# Mutating a nanobody against an inhibitor I9 domain

The target was an inhibitor I9 domain-containing protein from unclassified Caldilineaceae, possibly only one domain of it.

Target sequence: MSNEGHKKIPLALQRRIEGAPGETVYLLLHVSETGPAQIAAIERAGYVVRHETSIIPCYAVSGPARGLQALAEEAWLDRVEEDGTVQTMKQ

Starting nanobody, numbered sequentially along the chain: QVQLQESGGGLVQAGGSLRLSCVASGRTIHSSYLVWFRQAPGKERKFVAAILSRSEYYAESVKGRFTISRDNAKNTVHLQMNSLKPEDTAVYYCHSANFFLDEEYWGKGTQVTVSS

The two are predicted to dock like this:
């Protein structure tokens, strides 16, 4: 993953990619553009698009942590956040 | 279940300020996305501002004048509206969603009227 790709991903999530690449993560993808091409790339990276909104340029997705290695290189991906709510309620 | 209650609307002169509040009951909203919409008479509902985690989003028409903020201790989101214009006159609605739990909620709305 490039230096620019690393800047999009919180350090804790980068460690998850390295240590548990197959673990399911619940992510908010902040994007500069939306559309079928973005959805296709997200799905190709192994993610399910759980929600897309026309109001905020953001996709809510779930899937393996390693999928961020490919997505981080996409020019339209600005920033990744992990949603802690689902992780707390997974118990 | 969550209920949203808006407050802080009213009548104000152009150039004035108002602070809207959206209080959630039932569940914390700190990890949910919350959006302010507004609807002028006879118009469709329009996006105003949103807060999602640490990210804030604004409609271009309010950028620099409105500020959205969250007070997790009070389970409340605020919309600080400065430099109000007559075109800001609308009913302002609070909307909360959690995309991973497939939940969304709407408030009843609060009227903001900006006179010239």
């Amino acid at each position: 993953m490039s230096n620019e790709g690393h800047k999009k991903i919180p350090l804790a999530l980068q460690r998850r990619i390295e240590g548990a690449p197959g673990e399911t993560v619940y992510l908010l993808l902040h994007v500069s553009e939306t559309g079928p091409a973005q959805i296709a790339a997200i799905e190709r990276a192994g993610y399910v698009v759980r929600h897309e909104t026309s109001i905020i340029p953001c996709y809510a997705v779930s899937g393996p942590a390693r999928g961020l290695q490919a997505l981080a290189e996409e020019a339209w991906l600005d920033r990744v956040e992990e949603d802690g709510t689902v992780q707390t309620m997974k118990q | 279940q969550v209920q949203l209650q808006e407050s802080g609307g009213g009548l104000v002169q152009a150039g004035g300020s108002l602070r809207l509040s959206c209080v959630a009951s039932g569940r914390t909203i700190h990890s949910s996305y919350l959006v302010w919409f507004r609807q002028a008479p006879g118009k469709e509902r329009k996006f105003v501002a949103a807060i999602l985690s640490r990210s804030e989003y604004y409609a271009e028409s309010v950028k620099g004048r409105f500020t959205i903020s969250r007070d997790n201790a009070k389970n409340t989101v605020h919309l600080q509206m400065n430099s109000l214009k007559p075109e800001d006159t609308a009913v302002y609605y609070c909307h909360s969603a959690n995309f991973f739990l497939d939940e969304e909620y709407w408030g009843k709305g609060t009227q903001v009227t900006v006179s010239s």

All structures and binding effects here are computed predictions that only experiments could confirm.

## 1. Positions 52, 57 and 100

The starting nanobody was the first baseline. This mutant changed leucine 52 to aspartate and tyrosine 57 to glutamate in CDR2, and phenylalanine 100 to lysine in CDR3. Leu52 had packed against the target's Leu28 and Cys58, and Tyr57 against its His30, Ile56 and Pro57, with a hydrogen bond to His30. Phe100 had lain among the target's Tyr26, Leu27, Leu28, Arg50, Ala60, Asp83 and Val86.

The mutant scored below the baseline and had no reliable pose. Putting charges into largely nonpolar contacts was probably costly.

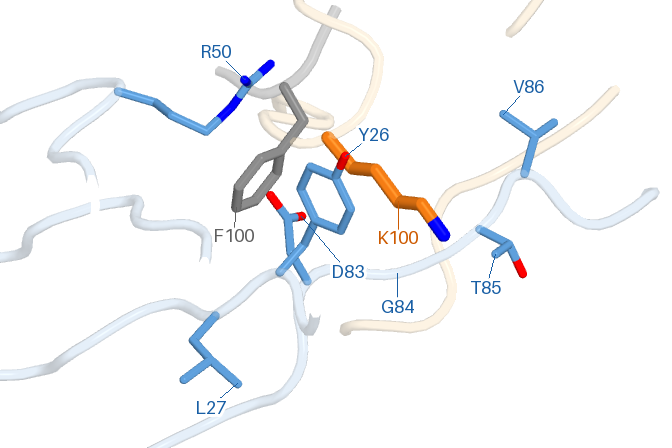
Phenylalanine 100 to lysine near the target's Tyr26, Leu27 and Val86, with the old side chain gray, the new one orange and target residues blue. The close-ups each come from a single predicted structure, whose polar contacts are dashed; the description keeps to bonds found in a majority of the models.

## 2. Positions 33, 35 and 52

Tyrosine 33 to histidine and valine 35 to leucine, both in CDR1, accompanied leucine 52 to arginine. Tyr33 had rested on the target's Ile56 and Leu52 on its Leu28 and Cys58, while Val35 had no steady contact.

The result was inferior by the score, and its placement was uncertain. Arginine may have been too long and polar for the leucine's site.

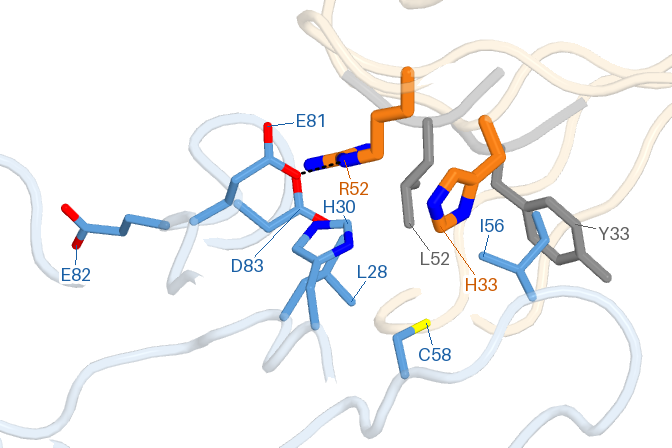
Leucine 52 to arginine and tyrosine 33 to histidine near the target's Leu28, Ile56 and Cys58.

## 3. Positions 31 and 52

Leucine 52 to arginine was next paired with serine 31 to threonine. CDR1's Ser31 had hydrogen-bonded to the target's Thr85.

This pair also scored below the baseline, without a dependable pose. Since threonine retains a hydroxyl, losing the leucine's packing on the target's Leu28 was the likelier cause.

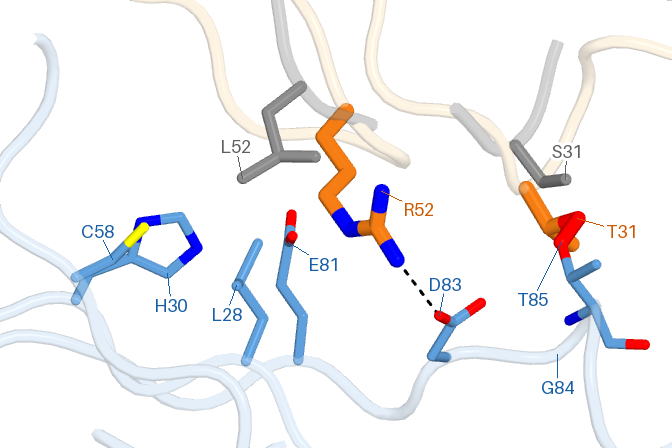
Leucine 52 to arginine and serine 31 to threonine beside the target's Leu28, Cys58 and Thr85.

## 4. Positions 31 and 54

The mutations were serine 31 to arginine and arginine 54 to lysine. Ser31 had bonded to the target's Thr85, and CDR2's Arg54 had sat near the similarly charged target Arg79.

The score was essentially unchanged. Arg31 only grazed the target's Asp83, Gly84 and Thr85, and Lys54 made no lasting contact. The serine's hydrogen bond seemed dispensable, unless reduced repulsion offset its loss.

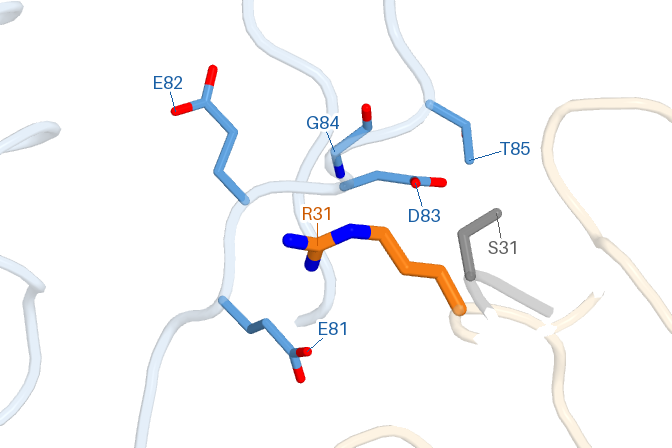
Serine 31 to arginine beside the target's Asp83, Gly84 and Thr85.

## 5. Positions 33, 57 and 99

This mutant combined tyrosine 33 to histidine, tyrosine 57 to tryptophan and phenylalanine 99 to leucine. Both tyrosines had touched the target's Ile56, and CDR3's Phe99 had covered its His51 and Ala60.

It proved inferior by the score and could not be placed with confidence. Reshaping several packing residues together may have spoiled the fit.

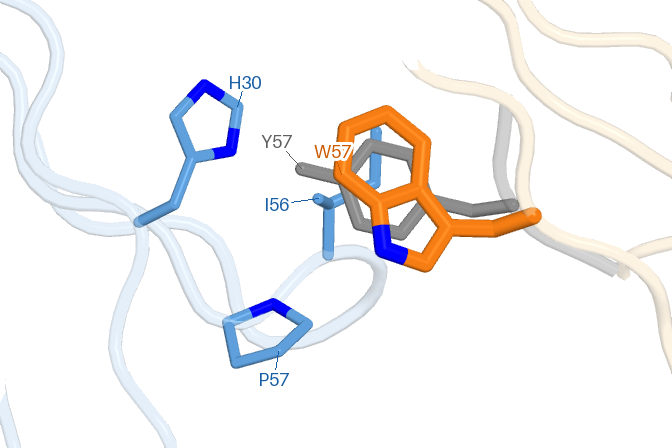
Tyrosine 57 to tryptophan near the target's His30, Ile56 and Pro57.

## 6. Positions 33 and 57

Tyrosine 33 to aspartate and tyrosine 57 to leucine replaced two rings that had packed on the target's loop residue Ile56.

The baseline scored above this mutant, which had no convincing pose. A charged aspartate would make a poor partner for isoleucine, although the leucine could also have contributed.

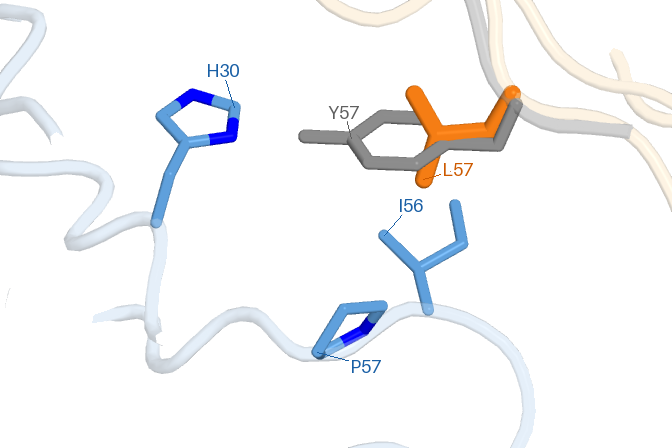
Tyrosine 57 to leucine, laid onto the baseline's pose, near the target's His30, Ile56 and Pro57.

## 7. Positions 54 and 57

Arginine 54 to lysine returned alongside tyrosine 57 to phenylalanine. Arg54 had neighbored the target's Arg79, and Tyr57 had hydrogen-bonded to its His30.

The mutant scored about level with the baseline. Phe57 lost the target's His30 but still packed on its Ile56 and Pro57, while Lys54 brushed its Glu81. The tyrosine hydroxyl apparently added little.

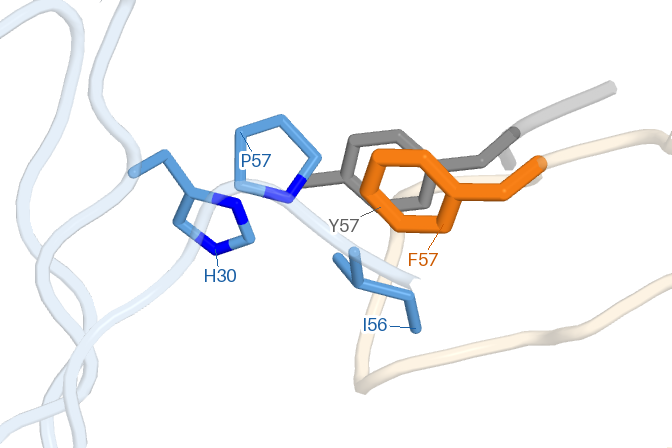
Tyrosine 57 to phenylalanine by the target's His30, Ile56 and Pro57.

## 8. Positions 33, 99 and 101

Here the mutations were tyrosine 33 to phenylalanine, phenylalanine 99 to methionine and leucine 101 to histidine. On the target, Tyr33 had touched Ile56, Phe99 His51 and Ala60, and Leu101 Met89.

Neither design was clearly superior by the score. Phe33 and Met99 kept the old contacts and added the target's Ile55 and Leu28, respectively, whereas His101 lost steady contact. Nonpolar replacements seemed able to preserve packing at 33 and 99.

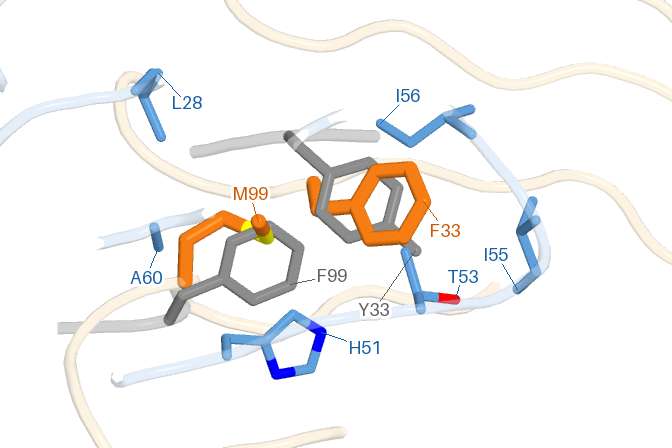
Phenylalanine 99 to methionine and tyrosine 33 to phenylalanine near the target's His51, Ile56 and Ala60.

## 9. Positions 53, 99 and 100

Serine 53 to asparagine, in CDR2, joined phenylalanine 99 to asparagine and phenylalanine 100 to tyrosine. Ser53 had hydrogen-bonded to the target's Glu81, and the phenylalanines had covered the strand surface around its Ala60.

The combination scored below the baseline and yielded no trustworthy pose. Added polarity on this surface was a plausible cause.

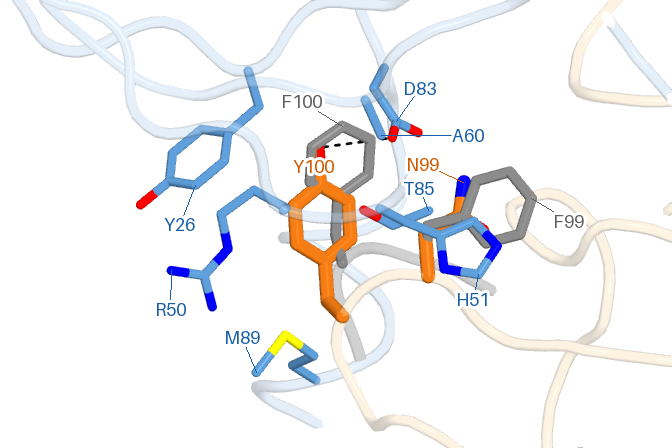
Phenylalanine 100 to tyrosine and phenylalanine 99 to asparagine near the target's Tyr26, His51 and Ala60.

## 10. Positions 57, 99 and 100

This mutant carried tyrosine 57 to lysine, phenylalanine 99 to valine and phenylalanine 100 to tryptophan. Tyr57 had touched the target's His30, Ile56 and Pro57, Phe99 its His51 and Ala60, and Phe100 the patch between its Tyr26 and Val86.

It was superior by the score and became the baseline, with all three mutations retained. Trp100 gave up the target's Leu28 but reached its Val61 and Met89 and hydrogen-bonded to its Asp83. Val99 kept the phenylalanine's contacts. Lys57 packed on the target's Ile55 and bonded to that residue's backbone, as did the binder's Tyr33. Tryptophan's broad ring and hydrogen-bond donor plausibly suited a nonpolar patch with an acidic edge, though its contribution was not isolated.

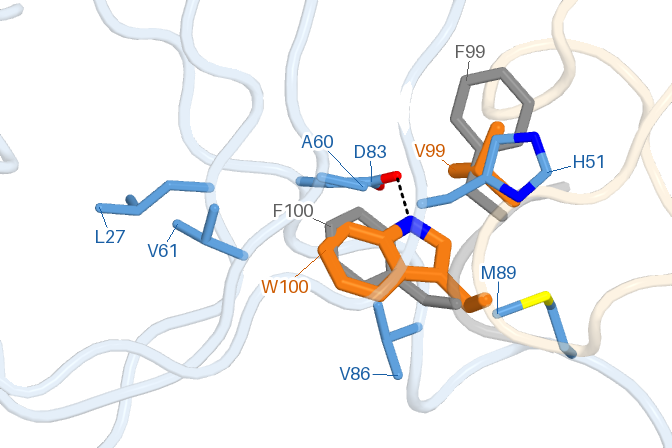
Phenylalanine 100 to tryptophan and phenylalanine 99 to valine among the target's His51, Ala60, Val61 and Asp83.

## 11. Positions 33, 55 and 98

The next mutations were tyrosine 33 to methionine, serine 55 to glycine and asparagine 98 to histidine. Tyr33 had packed on the target's Thr53 and Ile56 and bonded to the backbone of its Ile55 and Ile56. CDR2's Ser55 had bonded to the target's His30 and Arg79, while CDR3's Asn98 had only skimmed its Met89.

The mutant scored far below the baseline, leaving the pose unresolved. Losing the ring and both hydroxyls probably removed packing and hydrogen bonds together.

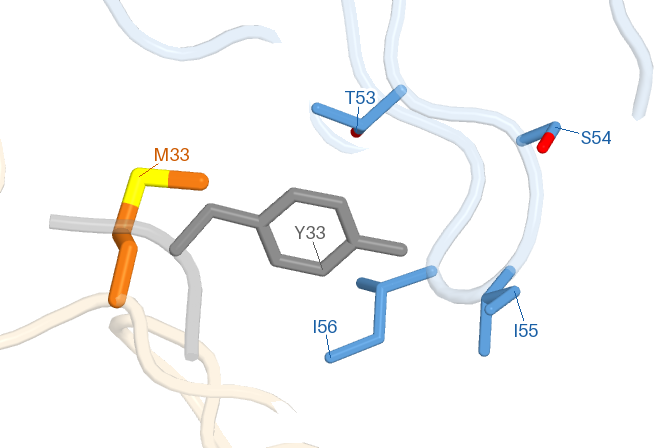
Tyrosine 33 to methionine, laid onto the baseline's pose, beside the target's Thr53 to Ile56 loop.

## 12. Positions 53 and 97

Serine 53 to lysine was combined with alanine 97 to glutamate. Ser53 had hydrogen-bonded to the target's Glu81, and CDR3's Ala97 had no stable contact.

Scoring above the baseline, this mutant replaced it. Lys53 packed along the target's Leu28 and Glu81 and formed a salt bridge with its Asp83. Glu97 and the binder's unchanged Asp102 both hydrogen-bonded to the target's His51. The longer side chains appeared to reach complementary partners, and either or both could have produced the gain.

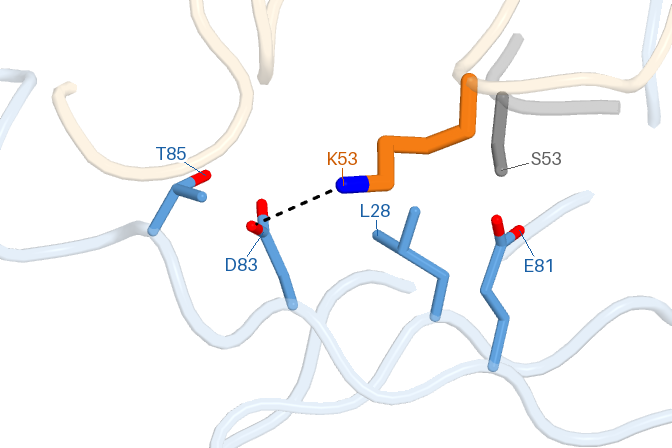
Serine 53 to lysine near the target's Leu28, Glu81 and Asp83.

## 13. Positions 30, 55 and 57

Histidine 30 to glutamate, in CDR1, came with serine 55 to asparagine and lysine 57 to tyrosine. The binder's His30 had touched the target's Thr85, Ser55 its Ile56 and Arg79, and Lys57 its Ile55.

The trio was superior by the score and was carried forward as the baseline. Glu30 stayed against the target's Thr85, the restored Tyr57 packed on its Ile56, and Asn55 hydrogen-bonded to its Arg79 and Glu81. Tyr33 moved its backbone bonding to the target's Ser54. An amide both donates and accepts hydrogen bonds, which may have suited Asn55 to its oppositely charged partners.

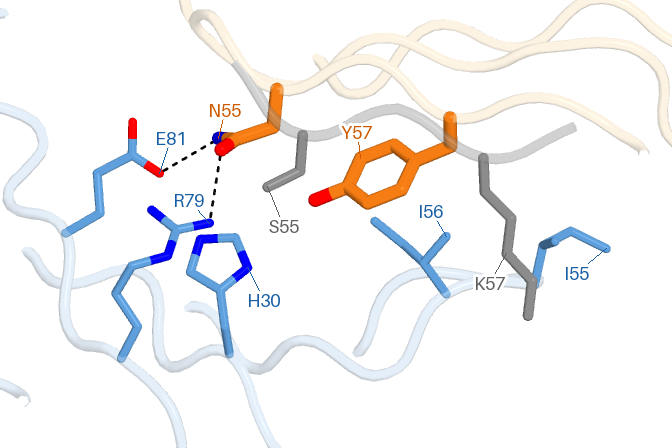
Serine 55 to asparagine and lysine 57 to tyrosine near the target's Ile56, Arg79 and Glu81.

## 14. Positions 52 and 102

This mutant changed leucine 52 to glycine and aspartate 102 to serine. Leu52 had packed on the target's Leu28, and Asp102 had bonded to its His51.

It was far inferior by the score, with no credible pose. Glycine probably left a gap over the target's Leu28, and serine may have fallen short of its His51.

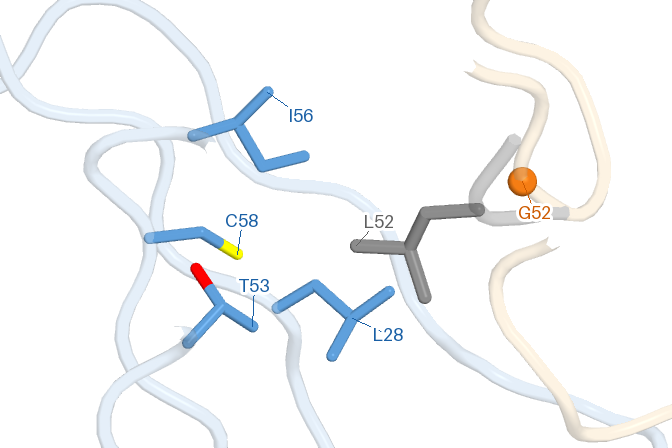
Leucine 52 to glycine near the target's Leu28, Ile56 and Cys58.

## 15. Positions 57 and 97

Tyrosine 57 to glycine accompanied glutamate 97 to threonine. Tyr57 had rested on the target's Ile56, and Glu97 had hydrogen-bonded to its His51 and Ser54.

The pair scored below the baseline. Gly57 only brushed the target's Ile55 and Ile56, Thr97 scarcely reached its His51, and Tyr33 lost hold of its Ser54. New packing by the binder's Ala50 and Asn55 apparently could not compensate.

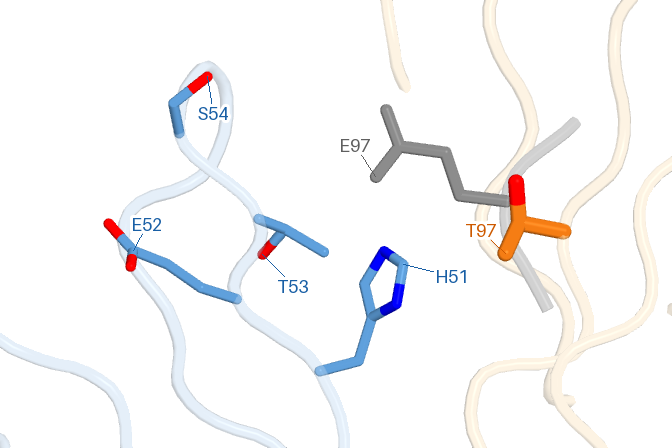
Glutamate 97 to threonine beside the target's His51 and Ser54.

## 16. Positions 30 and 57

Glutamate 30 to isoleucine and tyrosine 57 to phenylalanine altered residues lying against the target's Thr85 and Ile56, respectively.

The score barely moved, so the baseline stood. Both contacts persisted, and Leu101 gained packing on the target's Met89. Neither the charge at 30 nor the hydroxyl at 57 seemed important.

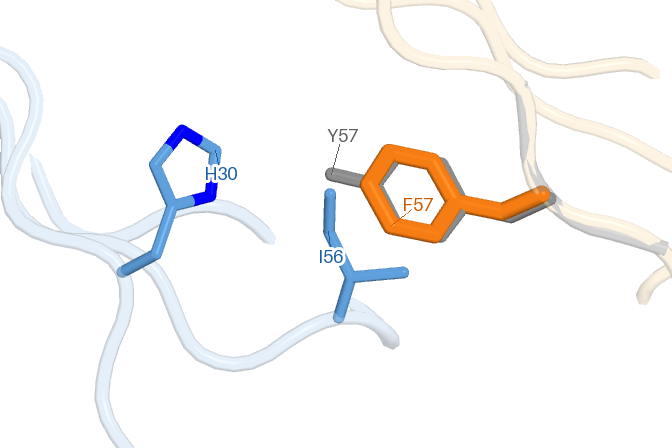
Tyrosine 57 to phenylalanine near the target's His30 and Ile56.

## 17. Positions 97 and 99

Glutamate 97 to asparagine was tested with valine 99 to leucine. Glu97 had bonded to the target's His51 and Ser54, and Val99 had packed on its His51 and Ala60.

The mutant was inferior by the score. Asn97 made no steady contact, and Leu99 exchanged the target's His51 for its Leu28. Tyr33 shifted from the target's Ser54 toward its His51, and Ser31 lost a bond to its Asp83. The shorter, neutral asparagine probably could not sustain glutamate's hydrogen bonds.

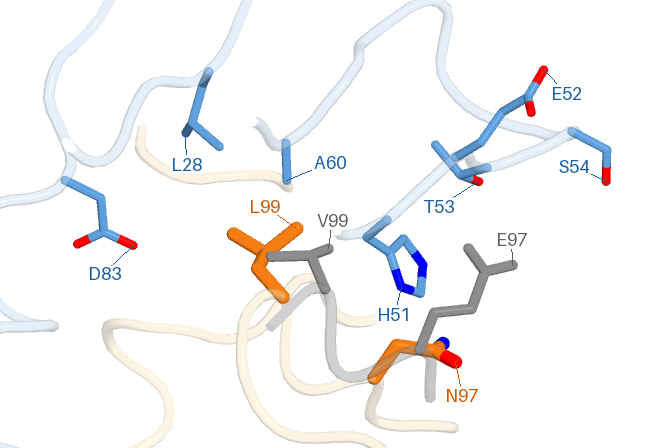
Valine 99 to leucine and glutamate 97 to asparagine near the target's Leu28, His51, Ser54 and Ala60.

## 18. Positions 97 and 100

Glutamate 97 to asparagine was then paired with tryptophan 100 to leucine. Glu97 had engaged the target's His51 and Ser54, while Trp100 had filled the patch around its Ala60 and bonded to its Asp83.

This mutant scored far below the baseline and lacked a reliable pose. The previous one also carried Asn97 yet fell less, suggesting that losing the large tryptophan ring was especially damaging.

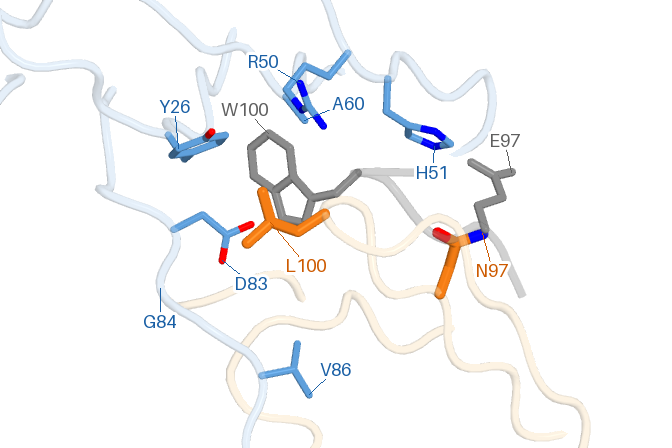
Tryptophan 100 to leucine and glutamate 97 to asparagine near the target's Tyr26, His51, Ala60 and Asp83.

## What the predictions favor

Mutant 13 was the best design, scoring far above the starting nanobody with a confidently predicted interface. It differed from the start by Glu30, Lys53, Asn55, Glu97, Val99 and Trp100.

Final sequence: QVQLQESGGGLVQAGGSLRLSCVASGRTIESSYLVWFRQAPGKERKFVAAILKRNEYYAESVKGRFTISRDNAKNTVHLQMNSLKPEDTAVYYCHSENVWLDEEYWGKGTQVTVSS

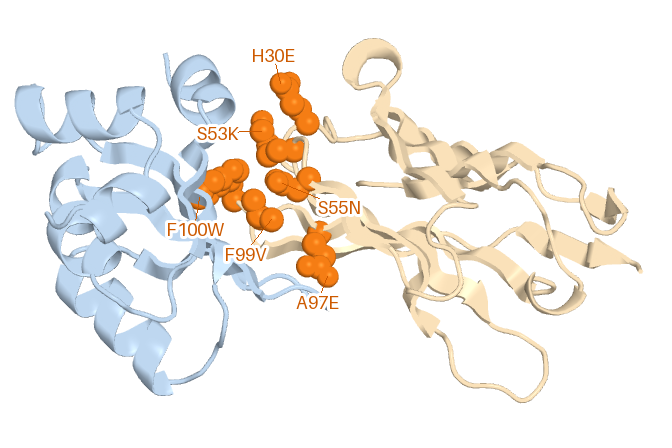
The final complex, with the target pale blue, the binder pale orange and side chains differing from the start as orange spheres.

The predictions favored nonpolar packing on the target's strands: tryptophan at binder position 100, spanning Tyr26 to Val86 and bonding to Asp83, valine at 99 over His51 and Ala60, and leucine at 52 on Leu28. Aromatic rings at 33 and 57 suited the target's loop around Ile56, while framework Phe37 and Phe47 met its Ile55.

Around this packing, the predictions favored polar side chains long enough to reach a partner: Lys53 for the target's Asp83, Asn55 for its Arg79 and Glu81, Glu97 for its His51 and Ser54, and Asp102 for its His51. Binder positions 30, 31, 54 and 101 appeared more tolerant.

Because mutations always came in groups, individual preferences remained inferences. The predictions argued against charge or glycine at 52, nonaromatic or more polar residues at 33, a smaller side chain at 100, and trading Glu97 for a short neutral residue.